# Antibody Fv mutants against a Persephonella SnoaL-like protein

An arginine on a helix of the target, the SnoaL-like domain-containing protein from Persephonella, marks the site where the light chain's CDR-L3 loop docks through backbone hydrogen bonds. All structures and binding effects described here come from computation and await testing in the laboratory.

Target sequence: MEDYYSFVKEWIISWNTREIEKIISHYSDEVEISSPMIKKVGFSENGLLKGKENVKNYWKSALKRFPDLYFELIDYTVGENCVTVFYISVADLLAMETLWFDSEGKIKKVNVCYRPI

Starting Fv: VH: EVQLVESGPSLVKPSQTLSLTCSVTGDSITNGYWNWIRKFPGNKLEFMGYISLNGRTLYKPSLKSRISITRDTSKNQYFLQLNSVTAEDTATYYCARNLRLSEFDFLIVVYWGQGTSVTVSS VL: DIQMTQTTSSLSASLGDGITISCRASQDINKFLNWYQQKPDGTVKLLIYYASNLYSGVPSRFSGSGSGTDYSLTISNLEQEDIATYFCQQDYIGMVTFGGGTKLEIK

Predicted structure:
């Protein structure tokens, strides 16, 4: 990943425009996502979701759940082949979301942490 | 404690605009979700729409062409405008507020106003 | 949108009885189901959220259950103050919808 800033901005824009194909295009076919919200809304028992099609279905559900979705970018930090995005998510949640990249620059792994603001 | 009070006319003529005000005390309307819900004769409840923490709105699709929900944060009030009303808009109108009841239960409509009865008639 | 069906529009019961009110969703709503009480004077109160969680201050004789598409509100030891109309409501999606209501009368 050569320009994390540009990636994060485009990733946020894809969510705020609610363009599911553009959102999912950031992700590898073998992506794994961990989130307490996945468990809460019943997409898995342990909060882990694997594979691009399962993840796409979860995000279609999330867009329906929050028809007024808007992410407010706060900041980001950079790690080894990863970025952690800090943003105000839906419903007064602060989100810290770490995105790990594969060799093609696609997101292969995600972990999402939340707290109320 | 959050309190919501509806105010506005009790009688509106067909084709006019119904305008209602919800006055809020006990919290800022810049936080959370602020709803308009109505109850028809016969007790059917209908969600009409909300205005959320960043001023964004959601409207029931069948109402979208004639509904507007706005706010005045300096007065801690939010508003319903419903254009081109007919007799089918006769209802009791409630303002209502979502509350977080747990870490991930934050879409729960908890606080309701007392409701205001509106009749649409010539 | 998600349609919520309460097939029983009214019930009559005696003081001290137990009753169950049913609610069905047109799709799986994964326990995102709330129950409301509307008193004859129009006052609306939350009873149950997330299918089975009792809201603060609600008497323990109220309980909720269900999953998937099928949900129930149970009221035990009916009291005069329970005369009301009871509504289920899904909040699985932001376009929330209500059931048609079940009116409870005490005979």
């Amino acid at each position: 990943m050569e320009d994390y800033y540009s990636f994060v901005k485009e990733w946020i824009i894809s969510w705020n425009t609610r363009e599911i194909e553009k959102i999912i295009s950031h992700y590898s076919d073998e992506v794994e996502i961990s989130s307490p919200m996945i468990k809460k809304v019943g997409f898995s028992e342990n909060g882990l979701l694997k594979g691009k099609e399962n993840v796409k279905n979860y995000w279609k559900s999330a867009l329906k759940r929050f028809p007024d979705l808007y992410f407010e970018l706060i900041d980001y930090t950079v790690g080894e082949n990863c970025v952690t995005v800090f943003y105000i998510s839906v419903a007064d949640l602060l989100a810290m979301e770490t995105l790990w990249f594969d060799s093609e620059g696609k997101i292969k792994k995600v972990n999402v942490c939340y707290r109320p603001i | 404690e959050v309190q919501l009070v509806e105010s506005g006319p009790s009688l509106v003529k067909p084709s006019q605009t119904l305008s209602l005000t919800c006055s809020v005390t006990g919290d800022s309307i810049t936080n959370g979700y602020w709803n308009w819900i109505r109850k028809f004769p016969g007790n059917k409840l209908e969600f009409m729409g909300y205005i959320s923490l960043n001023g964004r709105t959601l409207y029931k699709p069948s109402l979208k062409s004639r509904i507007s929900i706005t706010r005045d944060t300096s007065k801690n009030q939010y508003f319903l405008q419903l254009n081109s009303v007919t007799a089918e808009d006769t209802a009791t109108y409630y303002c209502a507020r979502n509350l977080r009841l747990s870490e991930f239960d934050f879409l729960i409509v908890v606080y309701w106003g007392q409701g205001t009865s509106v009749t649409v008639s010539s | 949108d998600i349609q919520m069906t309460q097939t029983t529009s009214s019930l009559s019961a005696s003081l001290g009885d137990g009753i169950t009110i049913s609610c069905r969703a047109s799709q799986d709503i994964n326990k995102f189901l709330n129950w409301y009480q509307q008193k004859p004077d129009g006052t609306v109160k939350l009873l149950i959220y997330y299918a089975s969680n009792l809201y603060s201050g609600v008497p323990s004789r109220f309980s909720g259950s269900g999953s998937g598409t099928d949900y129930s509100l149970t009221i035990s030891n009916l009291e005069q103050e329970d005369i009301a109309t009871y509504f289920c409501q899904q909040d699985y999606i932001g376009m929330v919808t209500f059931g048609g209501g079940t009116k409870l009368e005490i005979k």

Numbering is sequential along each chain. The arginine, target Arg65, leads into a loop bearing Phe66, Pro67, Asp68 and Tyr70, much of which faces CDR-H2. CDR-H3 covers a hydrophobic patch around target Met37, Ala91 and Leu93, and both chains meet target Lys40.

(1) Heavy Arg100Lys/Phe106Pro underperforms the starting design in silico by a wide margin. In CDR-H3, Arg100 hydrogen-bonds to the backbone of target Ala91, while Phe106 lies against target Met37, Phe66, Ala91 and Leu93. The mutant cannot be placed reliably. Proline probably vacates the patch and distorts the loop, although the lysine may share the blame.

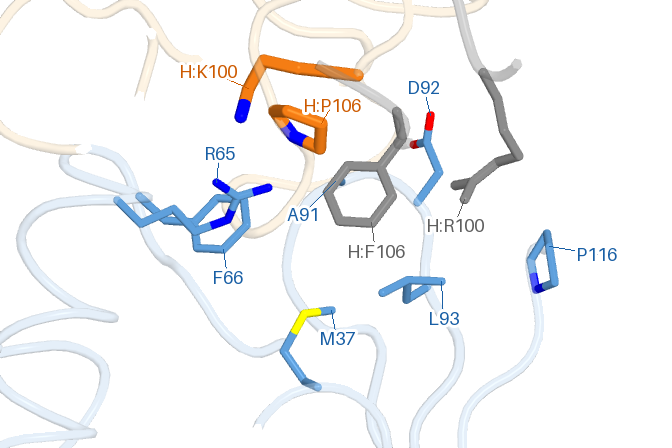
Heavy Arg100Lys/Phe106Pro is overlaid on the earlier pose near target Met37 and Ala91, with old side chains gray, new ones orange and target residues blue. The close-ups each come from a single predicted structure, whose polar contacts are dashed; only those that persist from model to model count as bonds in the text.

(2) Heavy Leu53Trp also greatly underperforms the starting design. This CDR-H2 leucine only grazes target Asp92, and with tryptophan no dependable binding mode is predicted. The bulky ring may be a poor fit beside this acidic part of the target.

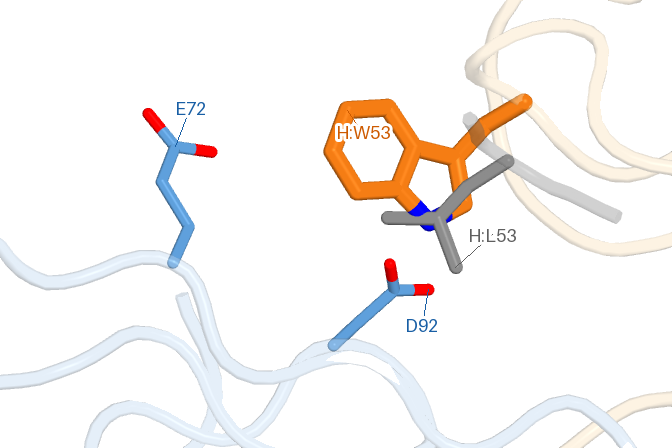
Heavy Leu53Trp is overlaid on the earlier pose beside target Glu72 and Asp92.

(3) Light Ile93Thr/Met95Leu outperforms the starting design in silico and becomes the best design so far. In CDR-L3, Ile93 rests on target Lys64, whereas threonine rests on target Arg65, as light Tyr92 now does too. Light residue 95 only brushes target Pro67 in either form. The loop may settle better around the arginine, but neither change is tested alone.

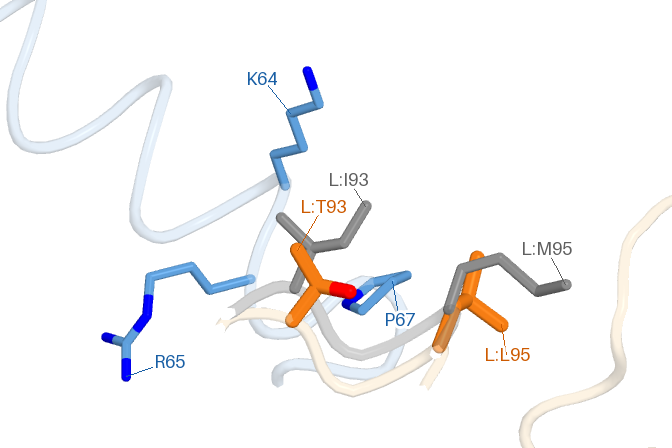
Light Ile93Thr/Met95Leu is shown with target Lys64, Arg65 and Pro67.

(4) With heavy Gly32Ser/Leu58Glu/Phe104Tyr/Phe106Tyr, the mutant severely underperforms the best design so far. Heavy Gly32 lies near target Asp92, heavy Leu58 covers target Pro67 and Asp68, and the phenylalanines occupy the hydrophobic patch. The new contacts are uncertain. Repulsion between glutamate and target Asp68, or the cost of burying tyrosine hydroxyls, could account for the loss.

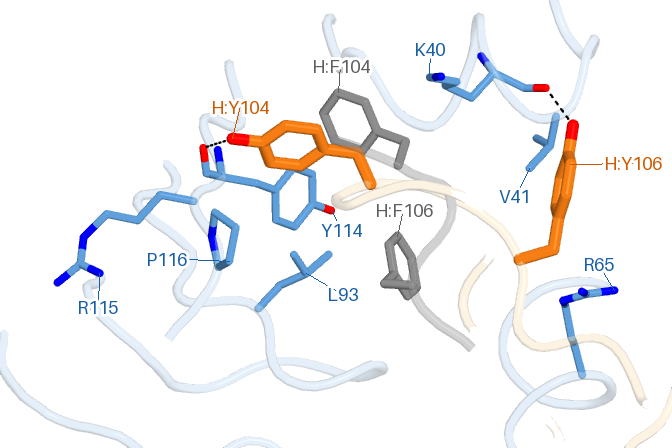
Heavy Phe104Tyr/Phe106Tyr is shown with target Lys40, Val41, Leu93 and Tyr114.

(5) Heavy Leu58Asp/Phe104Leu/Phe106Gly with light Tyr50Gln likewise underperforms sharply. No trustworthy complex emerges. Glycine removes the ring that covers target Met37, Ala91 and Leu93, aspartate would face target Asp68, and glutamine replaces a CDR-L2 ring lying on target Lys40. Any of these could contribute.

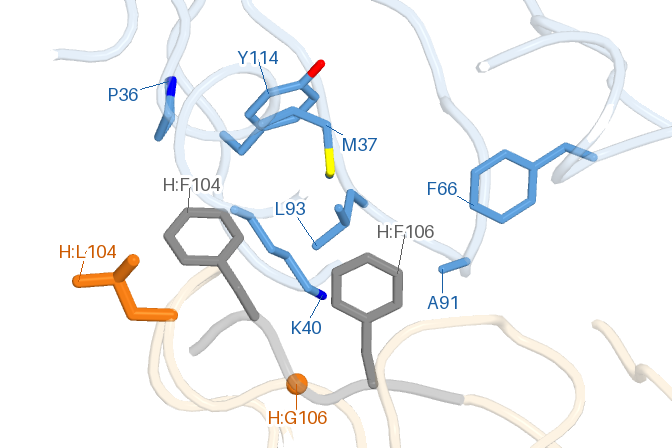
Heavy Phe104Leu/Phe106Gly is shown with target Pro36, Met37, Ala91 and Leu93.

(6) Light Tyr92Glu underperforms in silico. The backbone hydrogen bond to target Arg65 survives, and a salt bridge replaces the ring's packing on that residue. Meanwhile, light Asn30 loses its contacts with target Lys40 and Val41. The charge pair apparently fails to make up for the lost packing and the loosened CDR-L1.

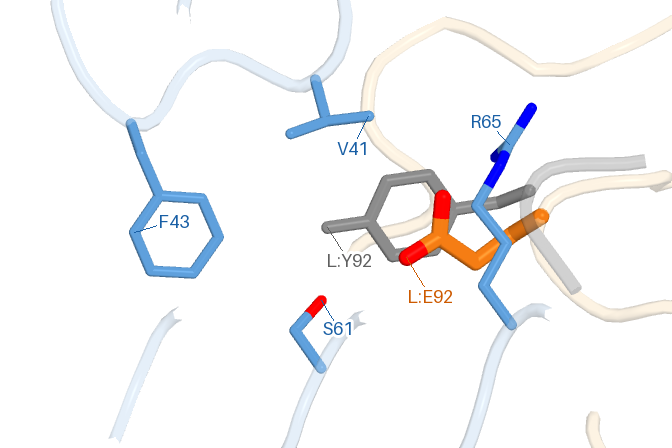
Light Tyr92Glu is shown with target Val41, Phe43, Ser61 and Arg65.

(7) Heavy Arg56Phe underperforms by a large margin. The ring keeps this CDR-H2 position against target Tyr70 and also reaches target Asp68, but heavy Leu58 leaves that aspartate and light Thr93 leaves target Arg65. Removing a positive charge near the aspartate plausibly costs more than the new packing returns.

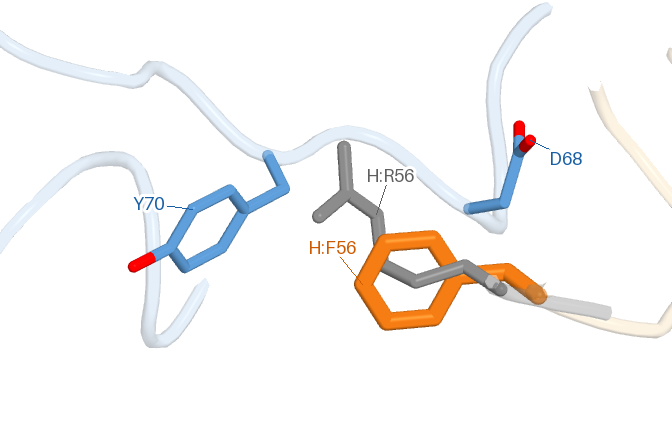
Heavy Arg56Phe is shown with target Asp68 and Tyr70.

(8) Light Gly94Ser outperforms the best design so far in silico and is carried forward. Serine preserves the main-chain hydrogen bond to target Arg65, and its hydroxyl also bonds to that residue's backbone, which may steady CDR-L3. Elsewhere, heavy Tyr33 shifts from target Ala91 to Asp92 and heavy Phe104 reaches target Leu93, so the benefit may not be entirely local.

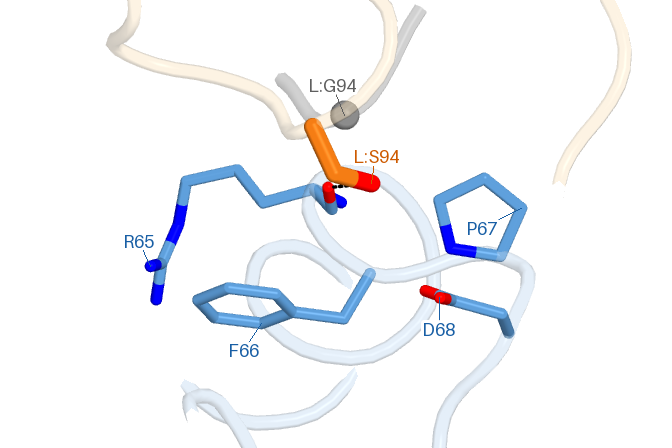
Light Gly94Ser is shown with target Arg65, Phe66, Pro67 and Asp68.

(9) Light Phe32Tyr/Leu95Ile strongly underperforms. In CDR-L1, either ring sits on target Lys40 and Val41, while in CDR-L3 isoleucine only skims target Pro67, which leucine by now contacts firmly. These small differences do not explain so large a drop.

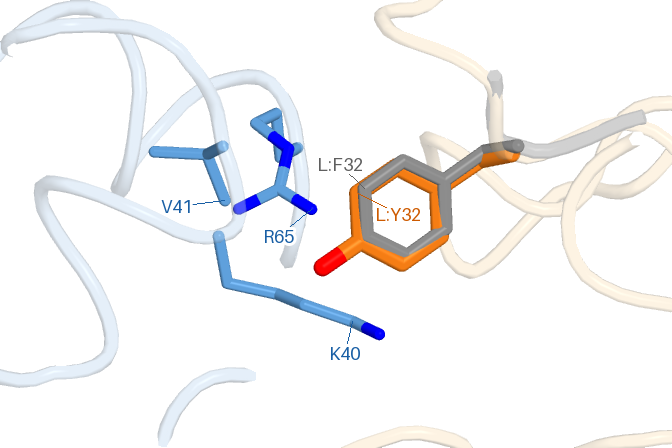
Light Phe32Tyr is shown with target Lys40, Val41 and Arg65.

(10) Heavy Tyr33Leu/Arg56Phe/Phe104Leu with light Tyr92Lys underperforms drastically in silico. Its position on the target is unresolved. It includes the change that is costly by itself in mutant 7, removes heavy Tyr33's hydrogen bond to target Asp92, and would put a possibly repulsive lysine beside target Arg65.

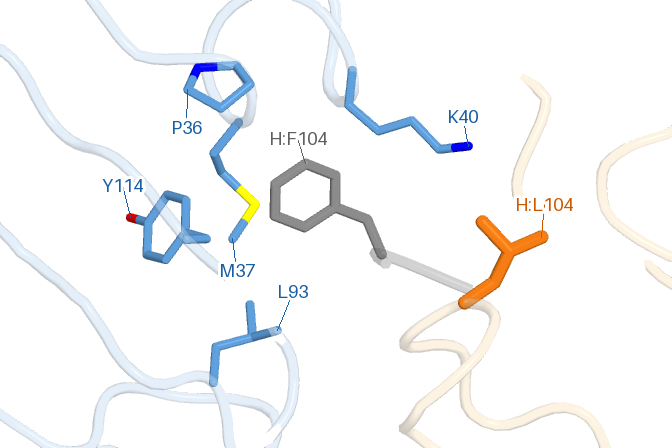
Heavy Phe104Leu is overlaid on the earlier pose near target Pro36, Met37 and Tyr114.

(11) Heavy Asn54Arg performs about level with the best design so far and is not kept. The CDR-H2 asparagine has no stable partner, whereas arginine forms a salt bridge with target Glu72 and lies along target Ile88, Asp92 and Ile117. The cost of ordering and desolvating a long charged side chain may cancel these gains.

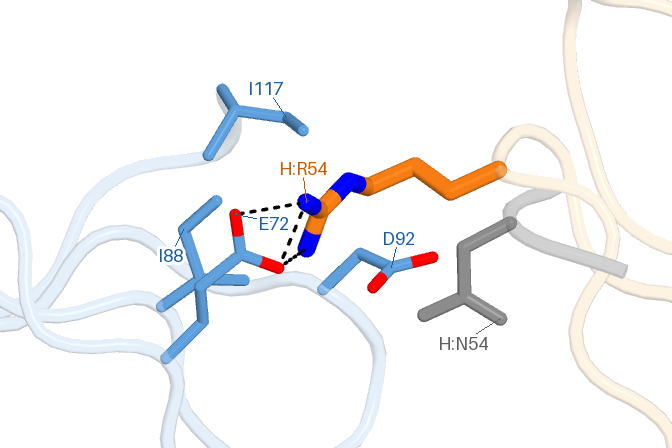
Heavy Asn54Arg is shown with target Glu72, Ile88, Asp92 and Ile117.

(12) The mutant combining heavy Leu58Pro/Asp105Glu with light Tyr50Trp/Thr93Lys greatly underperforms. Beforehand, heavy Asp105 forms a salt bridge with target Lys40, which light Tyr50 also touches. Afterward, no credible arrangement is found. Proline might disturb CDR-H2 beside target Pro67, and lysine might repel target Arg65, but the effects cannot be separated.

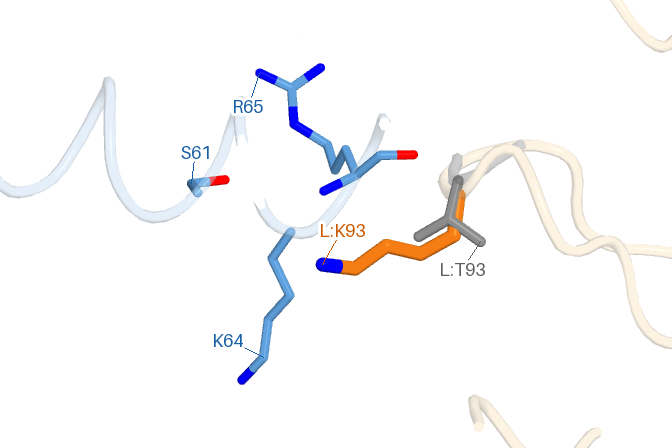
Light Thr93Lys is overlaid on the earlier pose near target Ser61, Lys64 and Arg65.

(13) Heavy Ile29Val/Leu53Ser/Asn54Arg/Phe104Leu outperforms in silico, and all four changes enter the best design so far. Heavy Ser53 hydrogen-bonds to target Asp92, where leucine offers only nonpolar contact, and heavy Arg54 pairs with target Glu72. Heavy Leu104 keeps target Pro36 and Met37 but gives up Lys40, Leu93 and Tyr114, while heavy Arg100 gains target Leu93 and the Asp92 backbone. Heavy residue 29 has no lasting contact in either form. Better polar pairing may underlie the gain, and leucine at heavy 104 is evidently tolerated here.

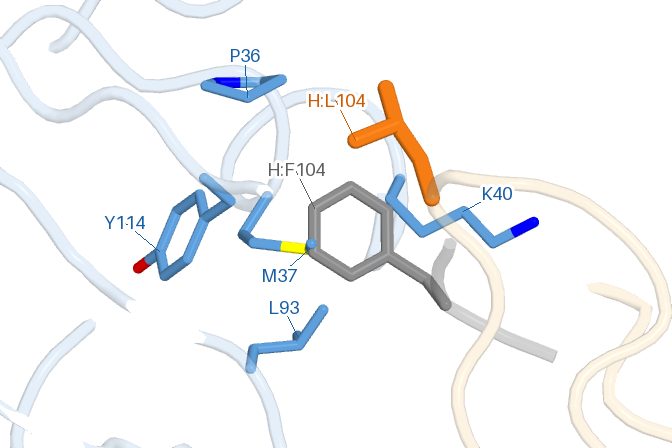
Heavy Phe104Leu is shown with target Pro36, Met37, Lys40, Leu93 and Tyr114.

(14) Heavy Tyr50Ser/Arg56Asn with light Phe32Ile/Ser94Asn underperforms. The shorter heavy side chains lose the hydrogen bond to target Asp68 and the contact with target Tyr70, respectively. Light Ile32 still covers target Lys40 and Val41, and light Asn94 picks up target Phe66 and Asp68. The CDR-H2 losses probably outweigh these additions.

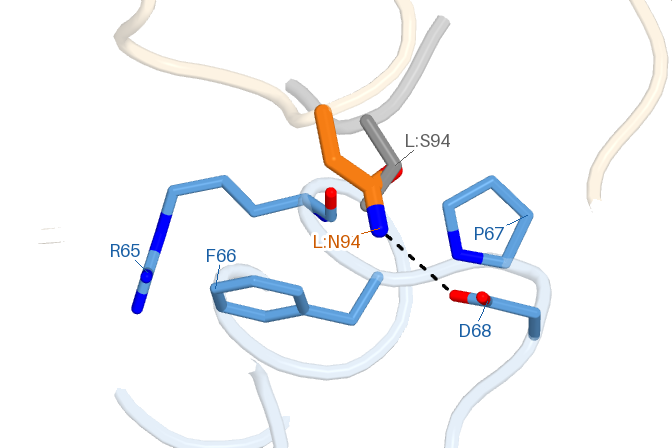
Light Ser94Asn is shown with target Arg65, Phe66, Pro67 and Asp68.

(15) Light Tyr50Asp makes little difference in silico and is not adopted. The tyrosine is now at the fringe of target Lys40, and aspartate stays equally peripheral, forming no salt bridge. Neither side chain seems to contribute much in this setting.

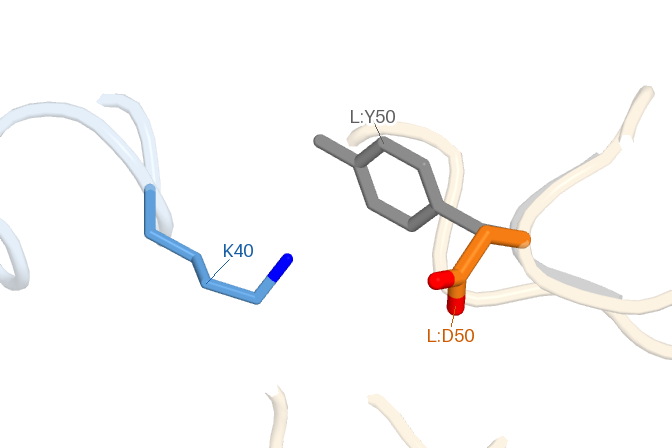
Light Tyr50Asp is shown with target Lys40.

(16) The reversion heavy Ser53Leu underperforms the best design so far. Leucine trades the hydrogen bond to target Asp92 for packing on that residue and target Ile117. Heavy Tyr33 regains its bond to the aspartate, but heavy Arg100 loses target Leu93 and the Asp92 backbone. This isolates serine as a contributor to mutant 13 and, together with mutant 2, suggests that a small polar side chain suits the position.

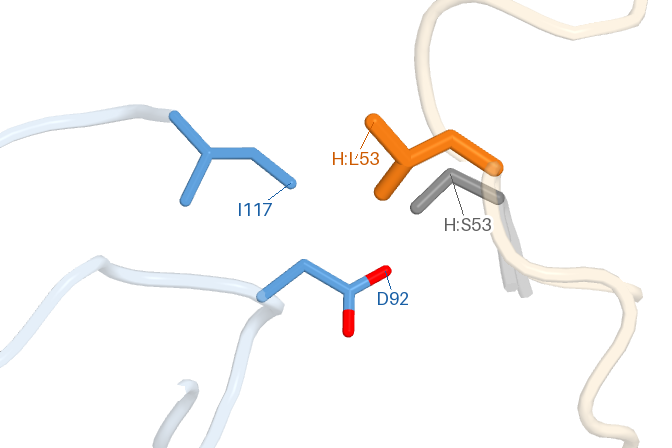
Heavy Ser53Leu is shown with target Asp92 and Ile117.

(17) Heavy Glu103Ile with light Ser94Val roughly matches the best design so far, which stays unchanged. In CDR-H3, isoleucine meets target Tyr114, whereas glutamate only skirts target Leu93 and Pro116. Valine retains the main-chain bond to target Arg65 and adds contact with target Phe66 and Pro67. Losses elsewhere, including heavy Arg100's bond to the target Asp92 backbone, may offset the extra packing.

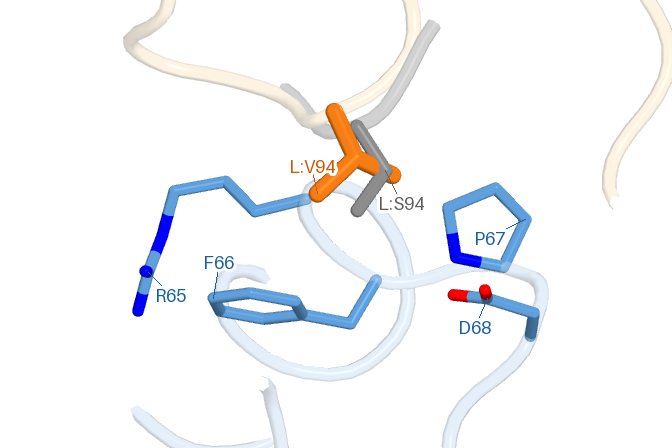
Light Ser94Val is shown with target Arg65, Phe66, Pro67 and Asp68.

Mutant 13 is the best design overall. It carries heavy Ile29Val/Leu53Ser/Asn54Arg/Phe104Leu and light Ile93Thr/Gly94Ser/Met95Leu, far outperforms the starting Fv in silico, and has a confidently predicted interface.

Final Fv: VH: EVQLVESGPSLVKPSQTLSLTCSVTGDSVTNGYWNWIRKFPGNKLEFMGYISSRGRTLYKPSLKSRISITRDTSKNQYFLQLNSVTAEDTATYYCARNLRLSELDFLIVVYWGQGTSVTVSS VL: DIQMTQTTSSLSASLGDGITISCRASQDINKFLNWYQQKPDGTVKLLIYYASNLYSGVPSRFSGSGSGTDYSLTISNLEQEDIATYFCQQDYTSLVTFGGGTKLEIK

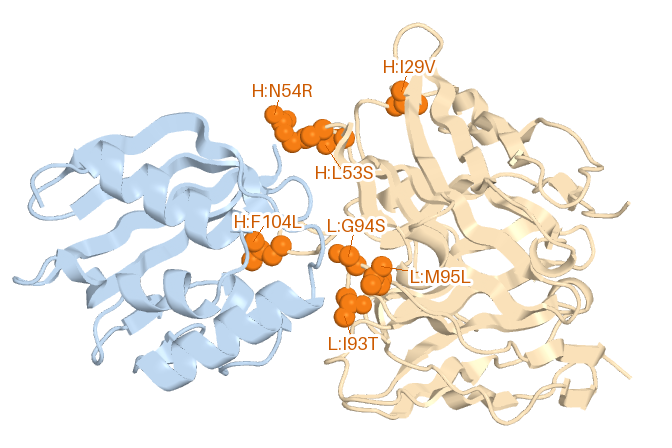
The final complex shows the target in pale blue and the binder in pale orange, with side chains that differ from the start as orange spheres.

The predictions favor nonpolar CDR-H3 side chains over target Met37, Ala91 and Leu93, with phenylalanine at heavy 106 and leucine or phenylalanine at heavy 104. Beside them, heavy Arg100 bonds to the target backbone and heavy Asp105 pairs with target Lys40. Every replacement of heavy Phe106 fares badly, though always alongside other changes.

Along the target's acidic residues, the models favor a small hydrogen-bonding serine at heavy 53 and arginine at heavy 56, with heavy Tyr50 and Leu58 retained against target Asp68. Around target Arg65, they favor an aromatic light Tyr92 followed by compact Thr93 and Ser94, while light Asn30 and Phe32 cover target Lys40 and Val41.

The clearest changes to avoid are bulk at heavy 53, phenylalanine at heavy 56 and glutamate at light 92. Adding a complementary charge alone, whether at heavy 54, light 50 or light 92, does not improve predicted binding.